# Mutating a nanobody against an Oscillospiraceae flavodoxin domain-containing protein

Target, a flavodoxin domain-containing protein from Oscillospiraceae: MKYNLIFYLSRKTSYCEKALRKALAPIGGEAHLITSATTPVELGAQVSRSLKLCPLTVIIGGFDSFEDDNLRVVLSRVFSNSALTLDNMRKLSAVSGSEGYIVRDKNQILLSFPDSPEDITEMCGEELLEYIGSKLSSVNG

Starting nanobody (numbered sequentially, not by an antibody scheme): QVQLQESGGGLVQPGGSLRLSCAASGTGSRSLLRGWYRQAPGKERELVASILSSENTYYAESVEGRFTISRDNVKNTLYLQMNSLKPEDTAMYYCRDYRNNSWGQGTQVTVSS

This is the structural model for those sequences.
Amino acid sequence: MKYNLIFYLSRKTSYCEKALRKALAPIGGEAHLITSATTPVELGAQVSRSLKLCPLTVIIGGFDSFEDDNLRVVLSRVFSNSALTLDNMRKLSAVSGSEGYIVRDKNQILLSFPDSPEDITEMCGEELLEYIGSKLSSVNG
Amino acid sequence: QVQLQESGGGLVQPGGSLRLSCAASGTGSRSLLRGWYRQAPGKERELVASILSSENTYYAESVEGRFTISRDNVKNTLYLQMNSLKPEDTAMYYCRDYRNNSWGQGTQVTVSS
Repeated sequence: MKYNLIFYLSRKTSYCEKALRKALAPIGGEAHLITSATTPVELGAQVSRSLKLCPLTVIIGGFDSFEDDNLRVVLSRVFSNSALTLDNMRKLSAVSGSEGYIVRDKNQILLSFPDSPEDITEMCGEELLEYIGSKLSSVNG
Repeated sequence: QVQLQESGGGLVQPGGSLRLSCAASGTGSRSLLRGWYRQAPGKERELVASILSSENTYYAESVEGRFTISRDNVKNTLYLQMNSLKPEDTAMYYCRDYRNNSWGQGTQVTVSS
């Protein structure tokens, strides 16, 4: 399955990319496009484009700002122009106390992870992998 | 604790076939997501094949079309049918249970050229 990866204000890009690639391998994950954004407008445009082209969009970063609602604000704007809604957002948790998010609809999943390879590895447990693999495999046959 | 035991490895000539088995036992919930990994000397352990609860399967590019993963949920056993074996397939093969992050002890596959 193909995914687009967007780094947003991330510092540990290569470590996080490796962690994500290893974590998604059991469900056939393969990066199609890897990009970065440094502003909310850039992130919103890239997320919107990815949602048109790819069943799985992954955002890494944007959690370590002094005020954490920048990522949520960007996602709220993107969802006003797509089939995804904040009502379908669920939290992913790690023992570090870090949080990630999954937003889903019929044919698409958006994942949001902190800029931490350890937290990414932990959040991609059996339950998340089974959900993604089962949901998106039916779209591609 | 879930205990995993691989079997079915051995020495085989190029073009030959082997069928690996991974029996699961012990106390605890087992993952429905299961996989086979391999590790050649001096290399990192790599995913070979995986199977989800949906029965959807994924394969490493190097083994696609030659290997088949399957399972028997009644016997709690995971299988890897390996056909058209190549010297490059020589490795220690491990099964994995993702819920418990458990690995077996491994079974050696040696394909002599």

All structures and binding effects here are computed predictions, so experiments could disagree.

## Round 1: R34→M and L52→F

Status of R34→M with L52→F: predicted affinity falls far below the starting design's. Binder R34 in CDR1 has no steady target contact, while L52 in CDR2 rests against target I27, E130 and G133. The variant has no reliable binding pose. Phenylalanine may fit poorly there, but either mutation could be responsible.

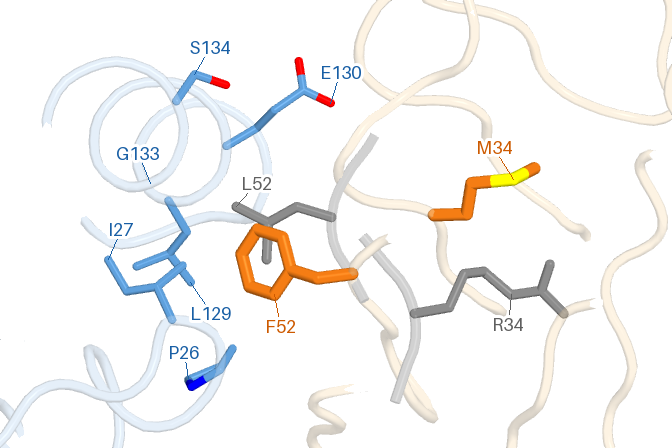
L52→F and R34→M near target I27, E130 and G133, with old side chains gray, new ones orange and target residues blue. Throughout, dashed lines are the polar contacts of just the one model drawn; a bond that most other predictions lack is treated as absent in the text.

## Round 2: S31→H and N56→Q

S31→H with N56→Q renders the binder much less potent in the prediction. In the parent sequence, S31 (CDR1) hydrogen-bonds to target E126, and N56 (CDR2) to target S137. Both replacements are larger and might misplace those bonds, but without a credible pose that is a guess.

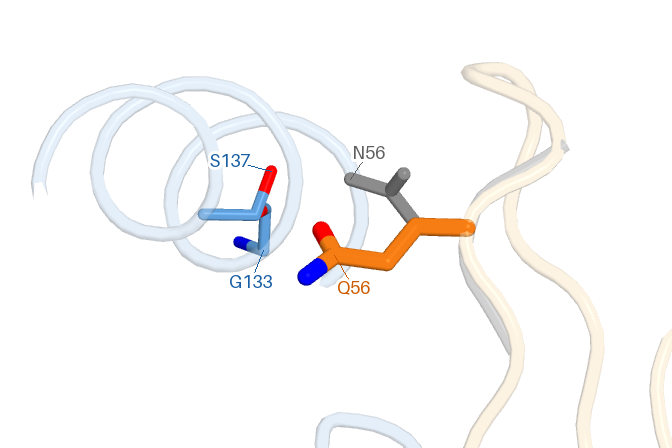
N56→Q overlaid on the parent pose, with target G133 and S137.

## Round 3: N56→T and Y58→H

Introducing N56→T and Y58→H increases predicted affinity, and both join the parent sequence. T56 only grazes target S137, where asparagine made a hydrogen bond. Nearby in CDR2, Y58 lay against target loop residues I27 and G28, and H58 keeps just G28. These thinner contacts don't explain the gain, and neither mutation can claim it alone.

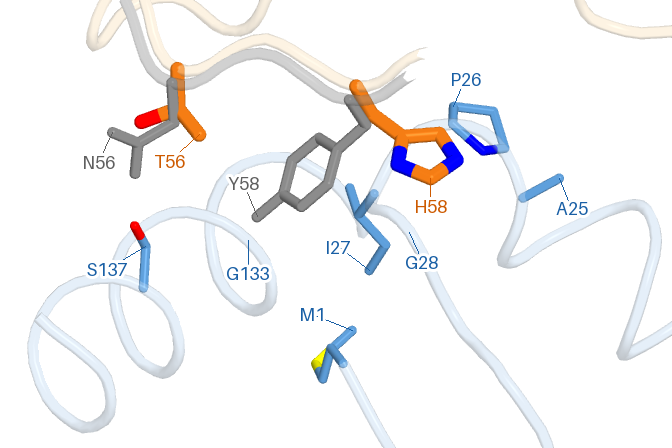
Y58→H and N56→T with target I27, G28 and S137.

## Round 4: S31→A and S53→T

On the matter of S31→A with S53→T, predicted binding suffers badly. Alanine removes the hydroxyl that bonds to target E126. S53 in CDR2 holds target E130 through both backbone and side chain, and threonine's extra methyl could disturb that geometry. No convincing pose emerges, and this round can't separate the two effects.

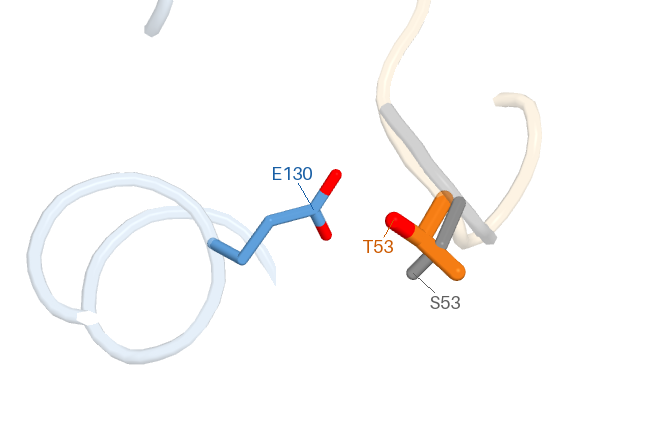
S53→T overlaid on the parent pose, with target E130.

## Round 5: L52→Y

Flagging L52→Y: predicted to be far looser than the parent sequence. Leucine's fit against target I27, E130 and G133 gives way to an unresolved pose. This single mutation echoes round 1, suggesting that the spot between the target's loop and helix suits leucine's shape better than an aromatic ring.

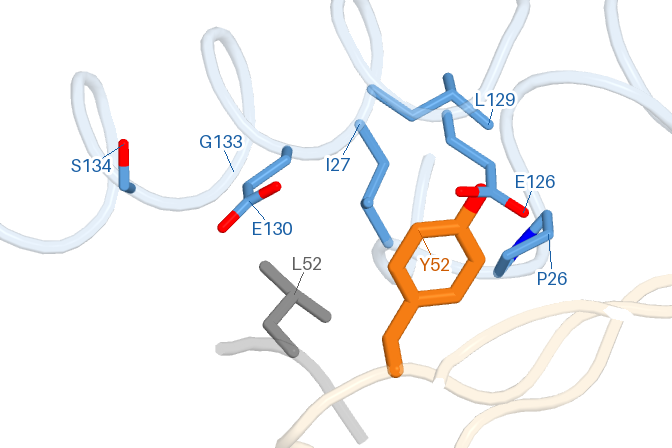
L52→Y with target I27, E130 and G133.

## Round 6: L32→V and R99→Y

Status of L32→V with R99→Y: computed affinity is sharply diminished, with no dependable pose. Both binder positions engage target E126, L32 (CDR1) by a backbone hydrogen bond and R99 (CDR3) by a salt bridge. Tyrosine lacks the charge for that bridge, and branched valine might shift the backbone.

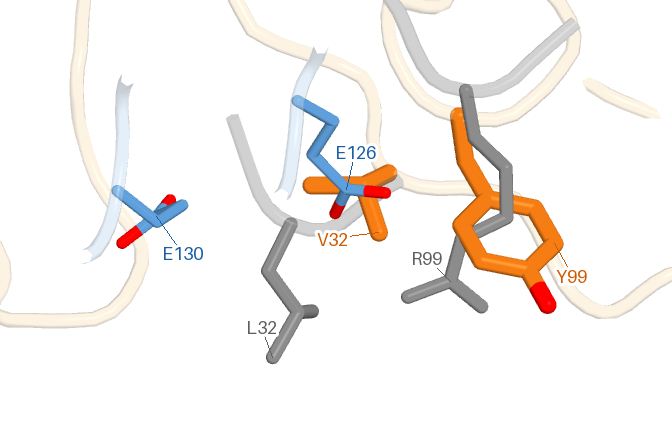
L32→V and R99→Y overlaid on the parent pose, with target E126 and E130.

## Round 7: L52→P and T56→S

L52→P with T56→S renders the binder far less potent in the model, which can no longer place it confidently. T56 hardly reaches target S137, so I suspect the proline. It gives up leucine's reach toward target I27 and constrains the backbone right beside binder S53.

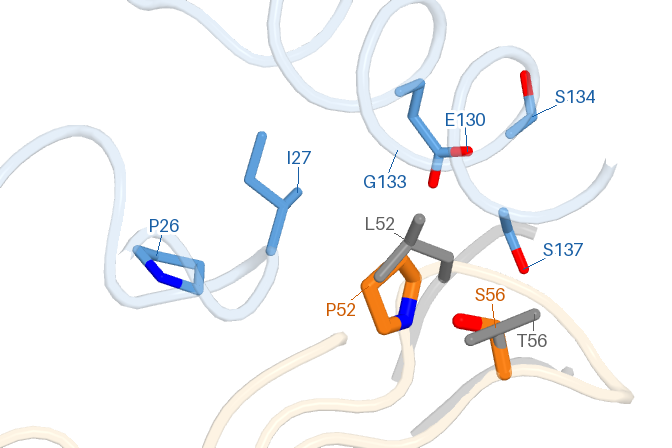
L52→P and T56→S overlaid on the parent pose, with target I27, E130, G133 and S137.

## Round 8: S53→N

Introducing S53→N greatly decreases predicted affinity. Serine's two hydrogen bonds to target E130 are replaced by an uncertain pose. Asparagine can donate hydrogen bonds too, so polarity alone seems insufficient. Together with the threonine variant, this suggests a need for a small, precisely placed hydroxyl.

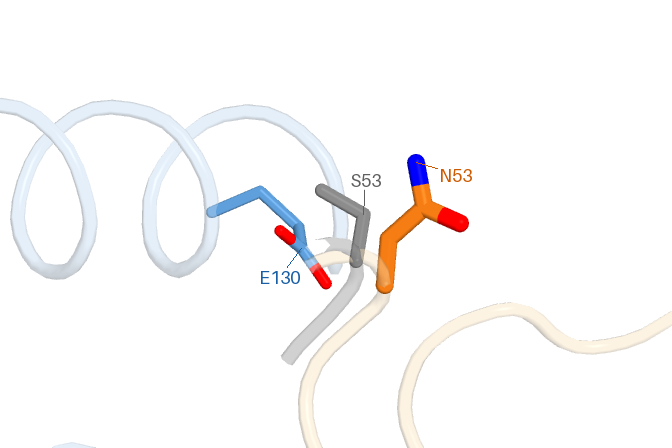
S53→N with target E130.

## Round 9: L33→F and Y98→W

On the matter of L33→F with Y98→W, predicted binding improves, and both are carried forward. In CDR1, L33 sits against target E126, L129 and E130. F33 keeps those neighbors and adds P26, though the backbone hydrogen bond to E130 goes. In CDR3, W98 touches target P26 and E126, as tyrosine did. The larger side chains plausibly cover more of the proline and the adjacent helix, but the credit belongs to the pair.

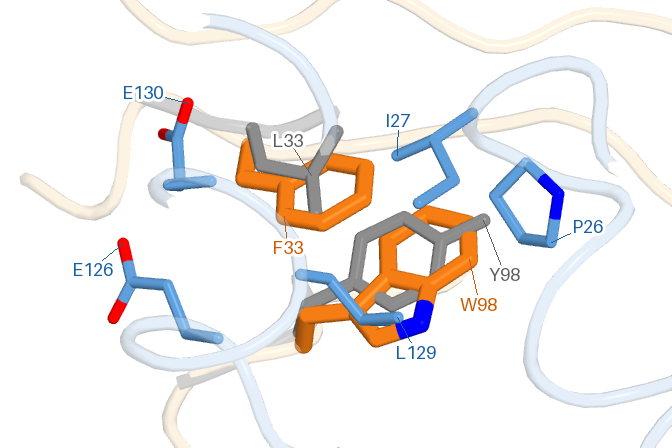
L33→F and Y98→W with target P26, E126, L129 and E130.

## Round 10: W98→R

Flagging W98→R: modelled as much looser than the parent sequence, without a trustworthy pose. A positive charge near target E126 sounds attractive, but tryptophan also lies against target P26. A flexible arginine probably can't replace that broad, flat surface.

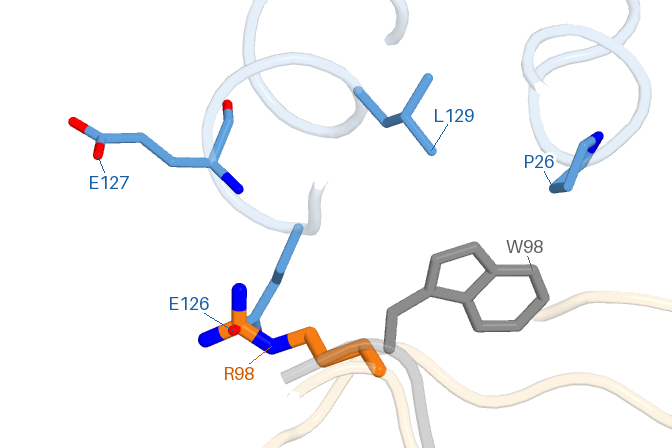
W98→R overlaid on the parent pose, with target P26 and E126.

## Round 11: S31→A

Status of S31→A: predicted affinity improves, and A31 enters the parent sequence. The hydrogen bond to target E126 disappears, alanine makes no steady contact, and binder L52 loses touch with target E130. The contacts don't account for the gain, but the serine's bond looks dispensable. That shifts suspicion for round 4 toward S53→T, although the parent has changed since.

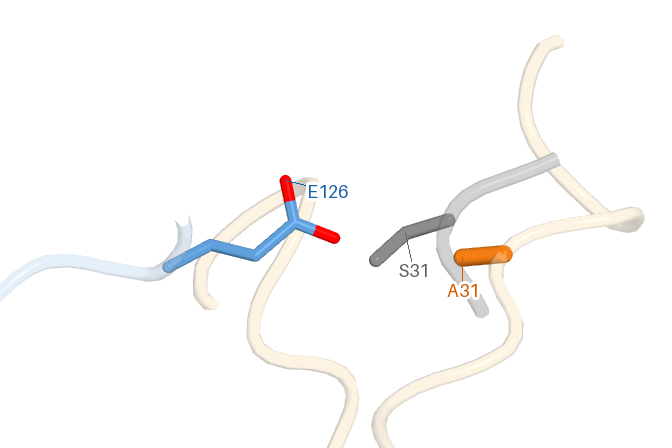
S31→A with target E126.

## Round 12: R99→T

R99→T renders the binder less potent in the prediction. Arginine lies along target E126 and forms a salt bridge with it, whereas short, neutral threonine only brushes it. Binder L52 picks up contact with target G133, apparently too little to make up for the lost charge pair.

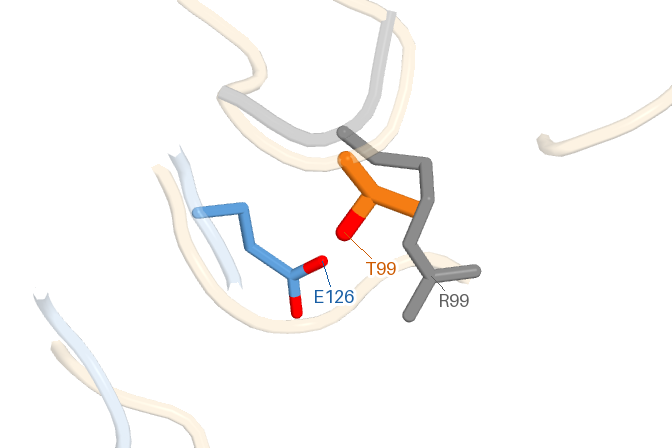
R99→T with target E126.

## Round 13: S53→N and R99→N

Introducing S53→N and R99→N decreases expected affinity steeply and leaves the pose in doubt. The pair alters the binder's hold on two target glutamates, the hydrogen bonds to E130 and the salt bridge to E126. S53→N was already damaging alone, so we learn little about N99.

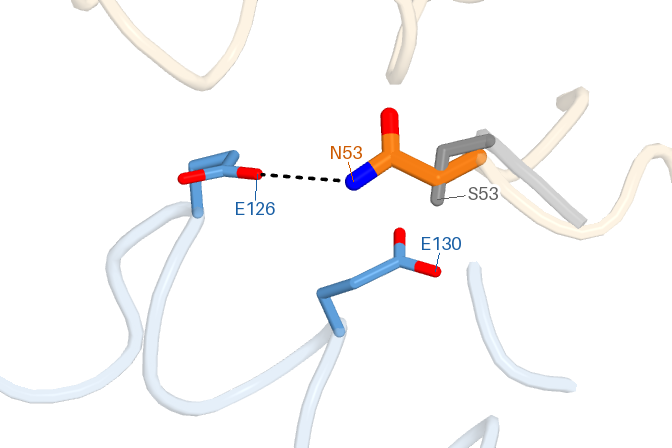
S53→N with target E126 and E130.

## Round 14: S50→E and S53→K

On the matter of S50→E with S53→K, modelled binding suffers severely, and no firm pose remains. S50 in CDR2 nestles against target P26 and hydrogen-bonds to its backbone. Glutamate is larger and can't ordinarily donate that bond. Lysine complements target E130 in charge but may be too long for serine's spot.

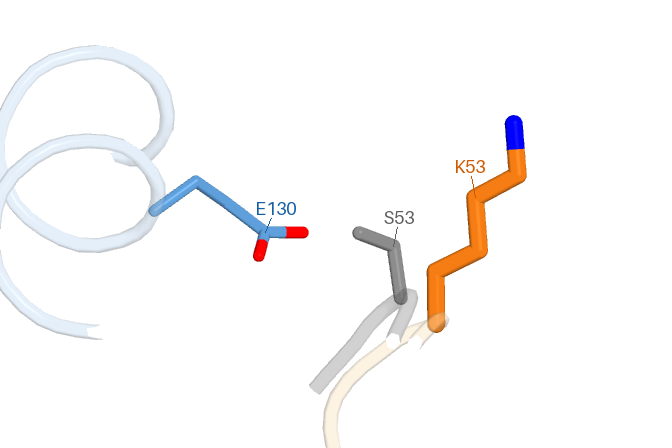
S53→K overlaid on the parent pose, with target E130.

## Round 15: F33→L

Flagging F33→L: probably far looser than the parent sequence, with no well-defined pose predicted. This reversion removes the ring spanning target P26, E126, L129 and E130. Leucine was tolerated in earlier designs, so phenylalanine appears to matter especially in the current context, which includes binder W98 and A31.

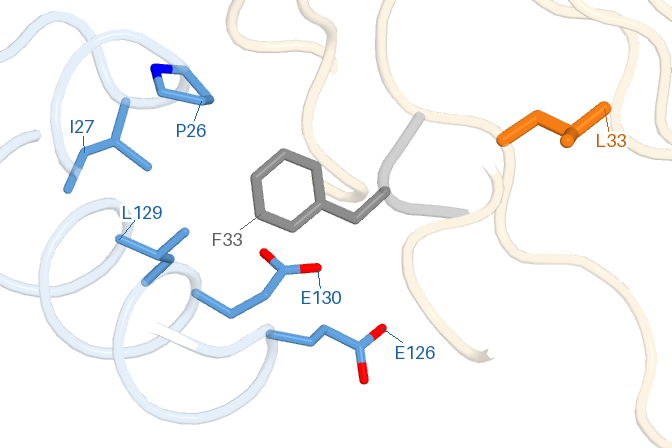
F33→L overlaid on the parent pose, with target P26, E126, L129 and E130.

## Round 16: H58→I and R99→T

Status of H58→I with R99→T: predicted affinity is greatly diminished, and the pose becomes unreliable. By now, binder H58 contacts target P26, I27 and G28 and hydrogen-bonds to the I27 backbone, which isoleucine's side chain can't do. R99→T alone, which drops the bridge to target E126, cost less, so losing histidine probably adds to the damage.

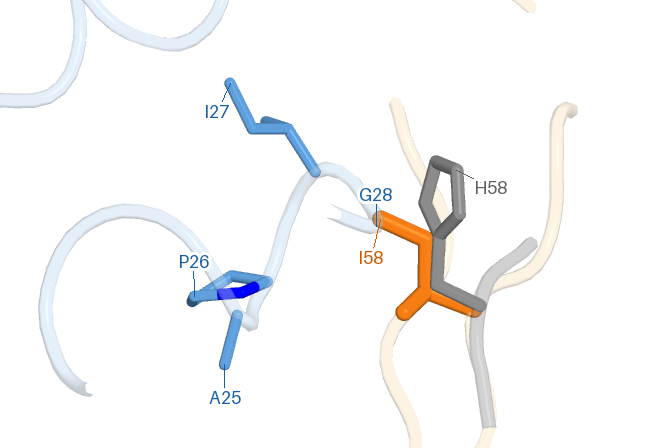
H58→I overlaid on the parent pose, with target P26, I27 and G28.

## Round 17: W98→Y

W98→Y renders the binder much less potent by prediction. Tyrosine still rests on target P26 but loses tryptophan's contact with E126. It reached both in earlier designs, so the larger ring seems necessary to span them in this background.

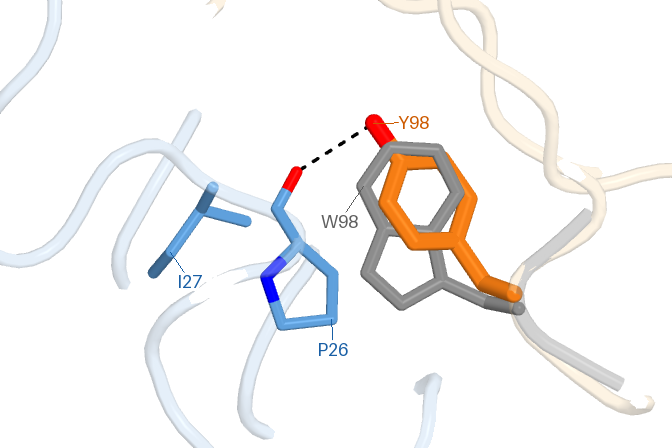
W98→Y with target P26 and I27, the parent overlaid on the variant's pose.

## Round 18: T57→A

Introducing T57→A decreases computed affinity drastically, leaving no convincing pose. T57 in CDR2 has no steady target contact, so the interface contacts offer no explanation. It may help shape the strand that presents binder H58.

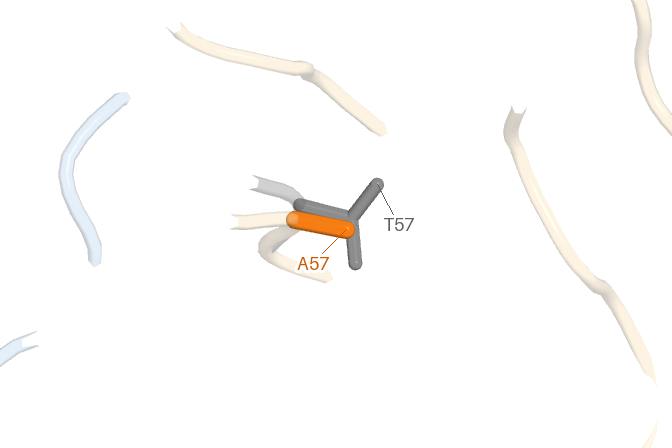
T57→A, with no target residue close enough to draw.

## What this target wants from a binder

The best design comes from round 11 and carries S31→A, L33→F, N56→T, Y58→H and Y98→W. It is predicted to bind far better than the start, with moderate confidence in the interface.

Final sequence: QVQLQESGGGLVQPGGSLRLSCAASGTGSRALFRGWYRQAPGKERELVASILSSETTHYAESVEGRFTISRDNVKNTLYLQMNSLKPEDTAMYYCRDWRNNSWGQGTQVTVSS

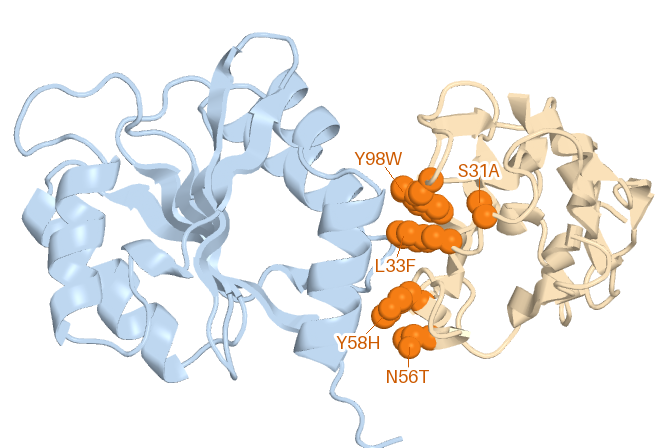
The final complex, target pale blue and binder pale orange, with side chains that differ from the start as orange spheres.

The predictions favor large aromatics bridging target P26 and the helix bearing E126: phenylalanine at binder position 33 and tryptophan at 98. They also favor specific partners for the target's glutamates, with binder R99 forming a salt bridge to E126 and the small S53 hydrogen-bonding twice to E130.

Along the target's P26–G28 loop, the favored binder residues are leucine at 52 for packing, and serine at 50 and histidine at 58 for hydrogen bonds to the backbone, though the evidence for those last two comes from paired mutations. In the binder framework, E44 pairs with target K18 and K22, and L47 rests on A25 and P26, but neither was varied.

The models argue against aromatics or proline at binder position 52, larger residues at 53, smaller ones at 33 or 98, and losing the charge at 99. They prefer alanine to serine at 31 and threonine to alanine at 57, so contacts alone are an incomplete guide to what can be changed.